The target is 6,7-dimethyl-8-ribityllumazine synthase from Mycobacterium tuberculosis.

Target sequence: MKGGAGVPDLPSLDASGVRLAIVASSWHGKICDALLDGARKVAAGCGLDDPTVVRVLGAIEIPVVAQELARNHDAVVALGVVIRGQTPHFDYVCDAVTQGLTRVSLDSSTPIANGVLTTNTEEQALDRAGLPTSAEDKGAQATVAALATALTLRELRAHS

Starting minibinder: DDLDLMRFLFKRAAKSDDPEEARRAKRVLAAKDPEERKKYAREFLNYAYKKAGYDVASAERWLQ

Backbone model:
Amino acid sequence: MKGGAGVPDLPSLDASGVRLAIVASSWHGKICDALLDGARKVAAGCGLDDPTVVRVLGAIEIPVVAQELARNHDAVVALGVVIRGQTPHFDYVCDAVTQGLTRVSLDSSTPIANGVLTTNTEEQALDRAGLPTSAEDKGAQATVAALATALTLRELRAHS
Amino acid sequence: DDLDLMRFLFKRAAKSDDPEEARRAKRVLAAKDPEERKKYAREFLNYAYKKAGYDVASAERWLQ
Repeated sequence: MKGGAGVPDLPSLDASGVRLAIVASSWHGKICDALLDGARKVAAGCGLDDPTVVRVLGAIEIPVVAQELARNHDAVVALGVVIRGQTPHFDYVCDAVTQGLTRVSLDSSTPIANGVLTTNTEEQALDRAGLPTSAEDKGAQATVAALATALTLRELRAHS
Repeated sequence: DDLDLMRFLFKRAAKSDDPEEARRAKRVLAAKDPEERKKYAREFLNYAYKKAGYDVASAERWLQ
């Protein structure tokens, strides 16, 4: 049965053996913790009981840490919250995260799933963080994407 | 106040197909006393987190 009203069911994968890391920022910490709960629940449901978890202060710090984690993990999930009007230079921060994570993923050939919420309001962030009756769980969705991509890459690399 | 920010979630839950979820959400929305609202919010969140398969203790983060 589903977690709460409005939270979509997510696909189930067997990702046992995948080395997963999660890097989560700390601003808006209760929302970040909810994203992490969703990521951990997906990981456990896919056969991963103990992903590596690293905390950083802000979303800006995520790409360089994801880069280091990618050196010895098969997938990385980035979690964070950036809210317009509560973060100076909102557009700059959002761009730095998006471009940084894309760069890390391509340079390392490692899936780096972007679960960083970038919203205009705190309500919008809550509605995407997998609370009861929230519309989405971005932490869970990003983790599914990271694990599914890692499995796809494993298959491609086994046949090359 | 986290419960104020979460009011839209309680409104959505009040229309849930799950009558136990809807009943608890309606109590949160109807409460006028802050301590009564907190009590009903705890009851709702504990139910919803347990239903979703999460650690119920995580619900307390929203009640501080």

All structures and outcomes here are computed rather than measured, so every effect on binding is a prediction.

The first mutant has asparagine in place of Asp2 and arginine in place of Tyr54. It ranks about level with the starting design, which remains the parent. In helix 1, Asn2 gives up a salt bridge to target Lys30. Loop residue Arg54 turns a hydrogen bond with target Asp137 into a salt bridge, but no longer lies against target Asp37 and Gly38. The gains and losses may cancel.

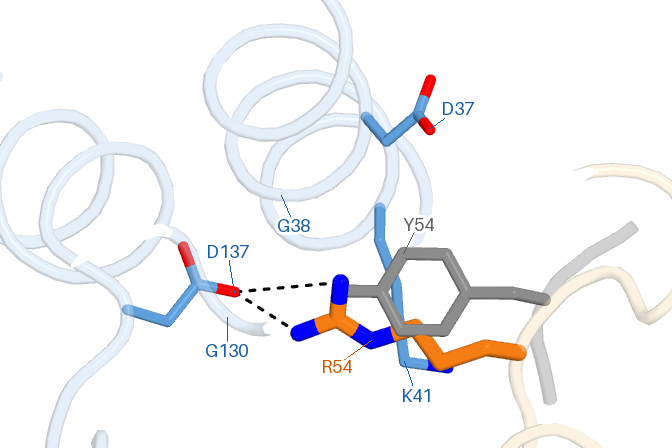
Arginine (orange) in place of Tyr54 (gray), with target residues including Asp37, Lys41 and Asp137 in blue. Throughout, dashed lines are the polar contacts of just the one model drawn; the text counts only contacts that most of the models share.

With valine in place of Phe8 and tyrosine in place of Phe44, predicted binding is far weaker. In the parent, Phe8 of helix 1 rests on target Glu123, Leu126 and Asp127, while Phe44 of helix 3 meets target Pro132. The mutant cannot be placed reliably. Valine may be too short to cover the ring's patch, though either edit could be responsible.

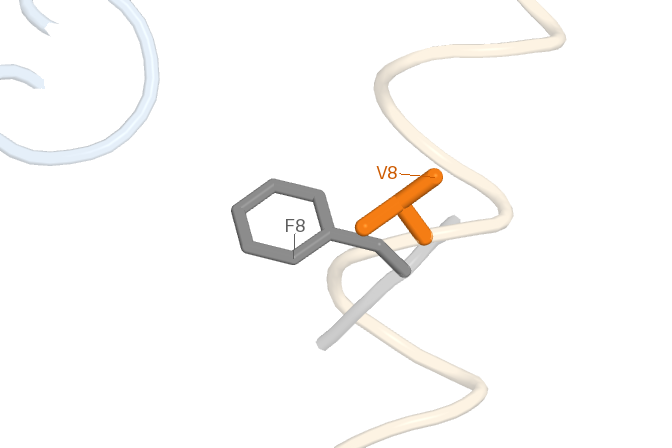
Valine in place of Phe8, with the parent overlaid on the mutant's pose.

Glutamate in place of Asp2, together with tyrosine in place of Gly53, ranks far worse. The binding geometry becomes uncertain, so the fate of the salt bridge to target Lys30 is unknown. Gly53 only grazes target Lys41, but its loop may need the backbone freedom of glycine.

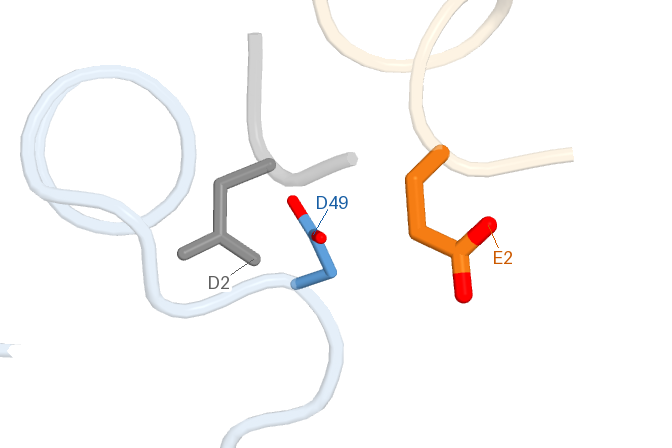
Glutamate in place of Asp2, with the parent overlaid and target Asp49 drawn.

The next mutant carries serine in place of Leu5 and threonine in place of the binder's Asp33. It ranks slightly better and becomes the parent. In helix 1, Leu5 leaned on target Glu122, whereas Ser5 hydrogen-bonds to it, and a small side chain may sit more comfortably there. Loop position 33 makes no lasting target contact before or after, but its contribution cannot be excluded.

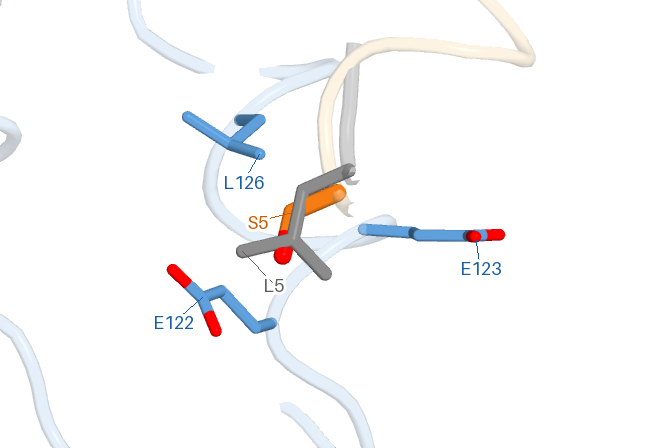
Serine in place of Leu5, beside target Glu122, Glu123 and Leu126.

Glutamate in place of Tyr54 leaves predicted binding essentially unchanged, and the parent stays. The tyrosine's packing and its hydrogen bond to target Asp137 give way to a salt bridge with target Lys41. With both charges nearby on the target, this loop position seems to have a choice of partners.

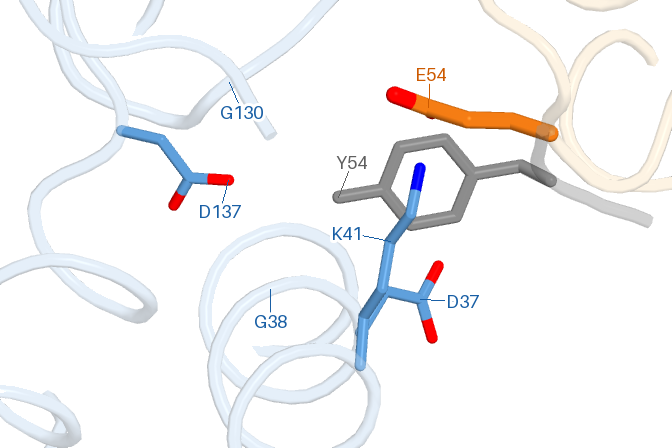
Glutamate in place of Tyr54, near target Asp37, Lys41 and Asp137.

Proline in place of Phe8 and phenylalanine in place of Leu9 make predicted binding much weaker. The parent's Leu9 nestles against target Leu131 and Thr133, with a backbone hydrogen bond to the latter. No dependable arrangement emerges for the mutant. Proline removes the aromatic ring and probably distorts helix 1, while Phe9 may crowd the target loop.

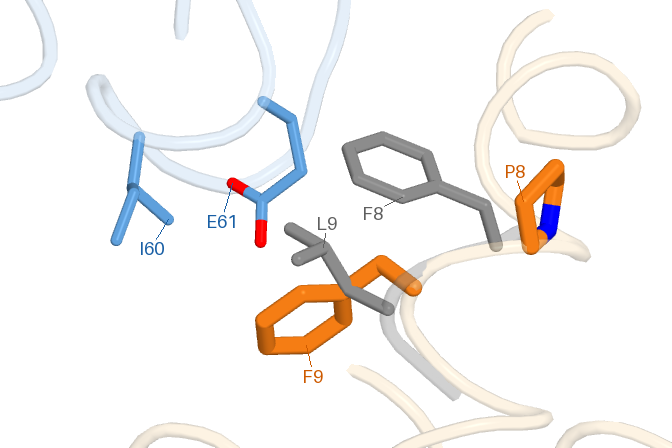
Proline in place of Phe8 and phenylalanine in place of Leu9, with the parent overlaid and target Ile60 and Glu61 drawn.

In helix 4, tyrosine in place of Ser58 and serine in place of Arg61 give a mutant that ranks far worse. Ser58 only brushes target Asp37, but Arg61 forms a salt bridge with it and lies along target Lys30 and Asp33. The new pose is doubtful. Losing the long, positive side chain is a plausible cause, as is the added bulk at 58.

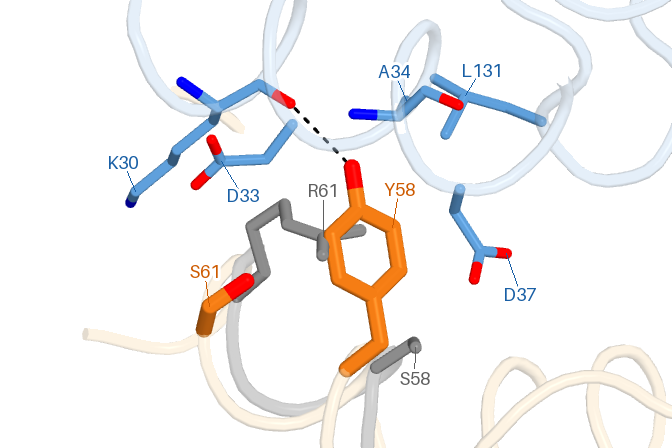
Tyrosine in place of Ser58 and serine in place of Arg61, near target Lys30, Asp33 and Asp37.

Tyrosine in place of Met6, paired with glutamate in place of Arg61, also ranks far worse. The model offers no trustworthy contacts, but in the parent's pose Glu61 would face the like charges of target Asp33 and Asp37. In helix 1, a rigid tyrosine might also fit target Leu131 less well than the flexible methionine does.

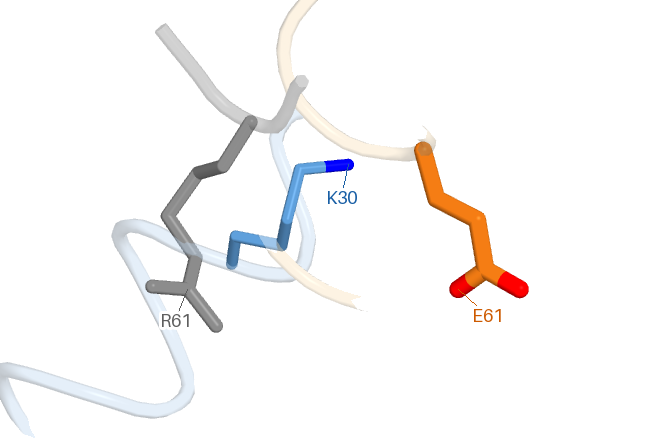
Glutamate in place of Arg61, with the parent overlaid and target Lys30 drawn.

With valine in place of Phe8 and lysine in place of Leu9, predicted binding is much weaker. The binder's placement is again unresolved. The edits shrink one hydrophobic side chain and put a charge where another met target Leu131, and either could undermine this face of helix 1.

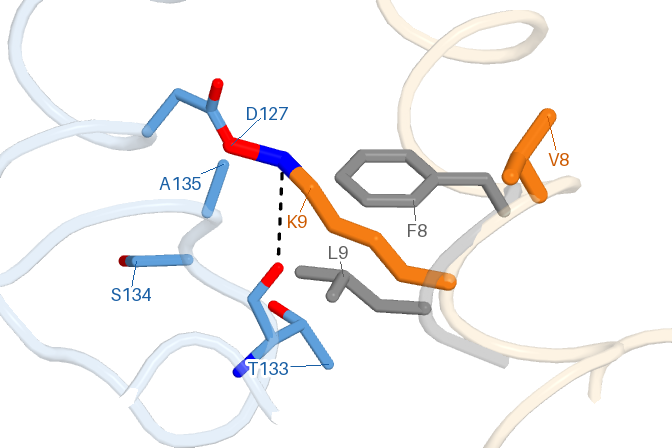
Valine in place of Phe8 and lysine in place of Leu9, with the parent overlaid, near target Asp127, Thr133 and Ser134.

A mutant with histidine in place of Ser5 and arginine in place of Phe8 ranks far worse. Arginine could in principle pair with target Glu123 or Asp127, yet no convincing complex forms. The patch may need a ring over target Leu126 more than a complementary charge, although histidine beside target Glu122 could share the blame.

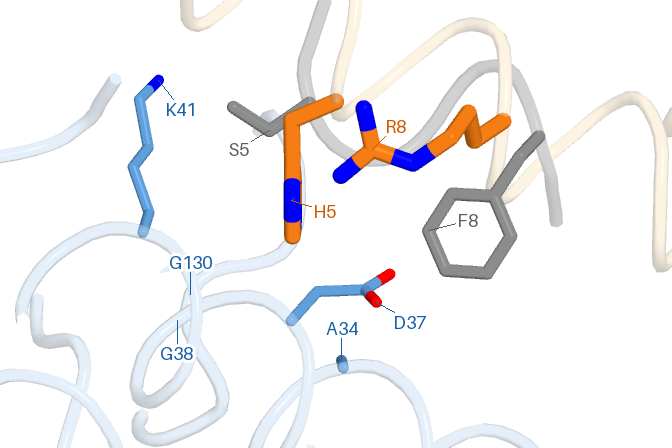
Histidine in place of Ser5 and arginine in place of Phe8, with the parent overlaid, near target Ala34, Asp37 and Lys41.

Arginine in place of Ala52 gives stronger predicted binding, and this mutant becomes the parent. Ala52, in helix 3, made a backbone hydrogen bond to target Lys41. Arg52 instead joins binder Phe44, Ala48 and Tyr49 around target Pro132. The gain belongs to this lone edit, and since no salt bridge appears, it probably comes from packing by the long side chain.

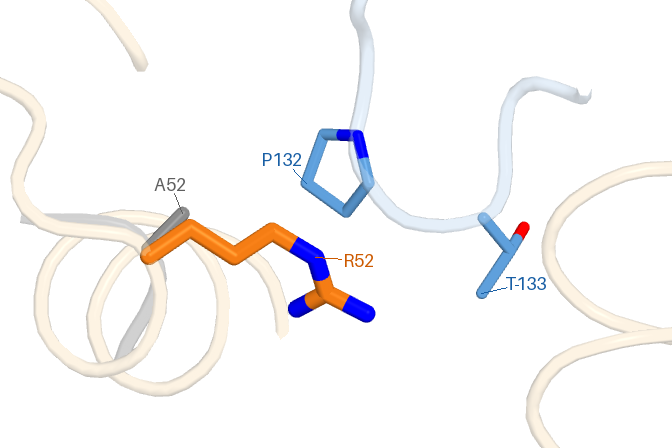
Arginine in place of Ala52, beside target Pro132 and Thr133.

Alanine in place of Ser5, with serine in place of Asp55, ranks better, and both edits are carried forward. Ala5 loses the hydrogen bond to target Glu122 and only skims that residue and Leu126. Loop position 55 has no persistent target contact in either form. Elsewhere, binder Leu45 leaves target Pro132 and binder Tyr54 loses its hydrogen bond to target Asp137. The contacts do not explain the improvement.

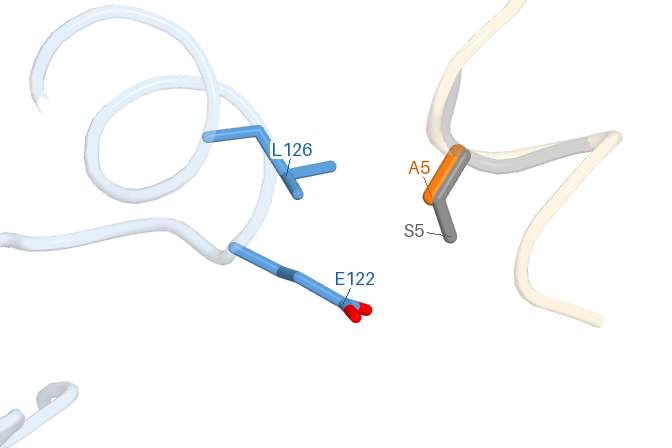
Alanine in place of Ser5, beside target Glu122 and Leu126.

Glycine in place of Tyr49 and glutamine in place of Gly53 make predicted binding far weaker. Gln53 gains hydrogen bonds and packing with target Lys41, but position 49 nearly loses touch with target Pro132, and binder Leu9 loses its backbone hydrogen bond to target Thr133. The missing ring, a less stable helix 3 or a strained loop could each outweigh the gains.

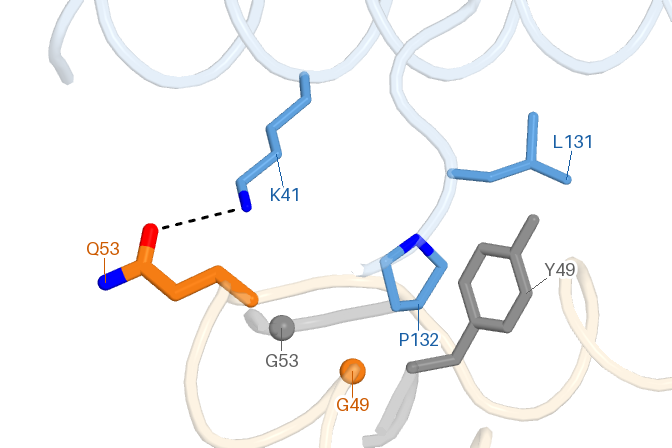
Glycine in place of Tyr49 and glutamine in place of Gly53, with target Lys41, Leu131 and Pro132.

Isoleucine in place of Ala48 ranks far worse. Both side chains touch target Pro132 from helix 3, but binder Met6 and Leu9 now lose target Leu131, and the backbone hydrogen bond from Leu9 to target Thr133 disappears. The branched side chain seems to wedge the target loop out of its fit against helix 1.

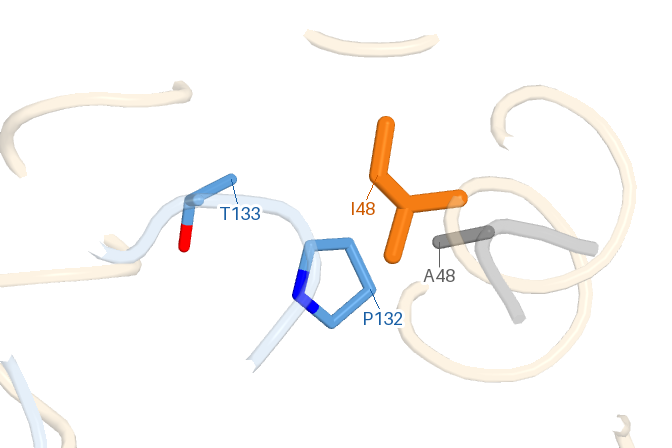
Isoleucine in place of Ala48, beside target Pro132 and Thr133.

The best design has alanine in place of Leu5, threonine in place of Asp33, arginine in place of Ala52 and serine in place of Asp55. It ranks far better than the start, and its interface is modelled with confidence.

Final sequence: DDLDAMRFLFKRAAKSDDPEEARRAKRVLAAKTPEERKKYAREFLNYAYKKRGYSVASAERWLQ

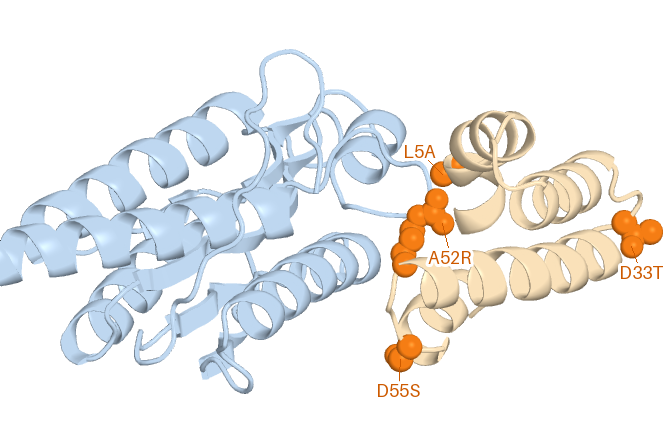
The final complex, with the target pale blue, the binder pale orange and side chains that differ from the start as orange spheres.

The predictions favor a binder that closely surrounds the target's Leu131 to Thr133 loop. Hydrophobic Met6, Leu9 and Trp62 on the binder cover target Leu131, while aromatic Phe44 and Tyr49, a small Ala48 and a long Arg52 enclose target Pro132. On the neighboring target helices, binder Phe8 supplies a ring against Leu126, and binder Arg12 and Arg61 pair with target Asp127 and Asp37, respectively. Binder position 5 appears to suit a small residue, and position 54 accepts tyrosine or either charge.

The clearest thing to avoid is added bulk at binder position 48. The predictions also disfavor replacing Phe8, Leu9, Tyr49, Gly53 or Arg61, though that evidence comes entirely from paired edits.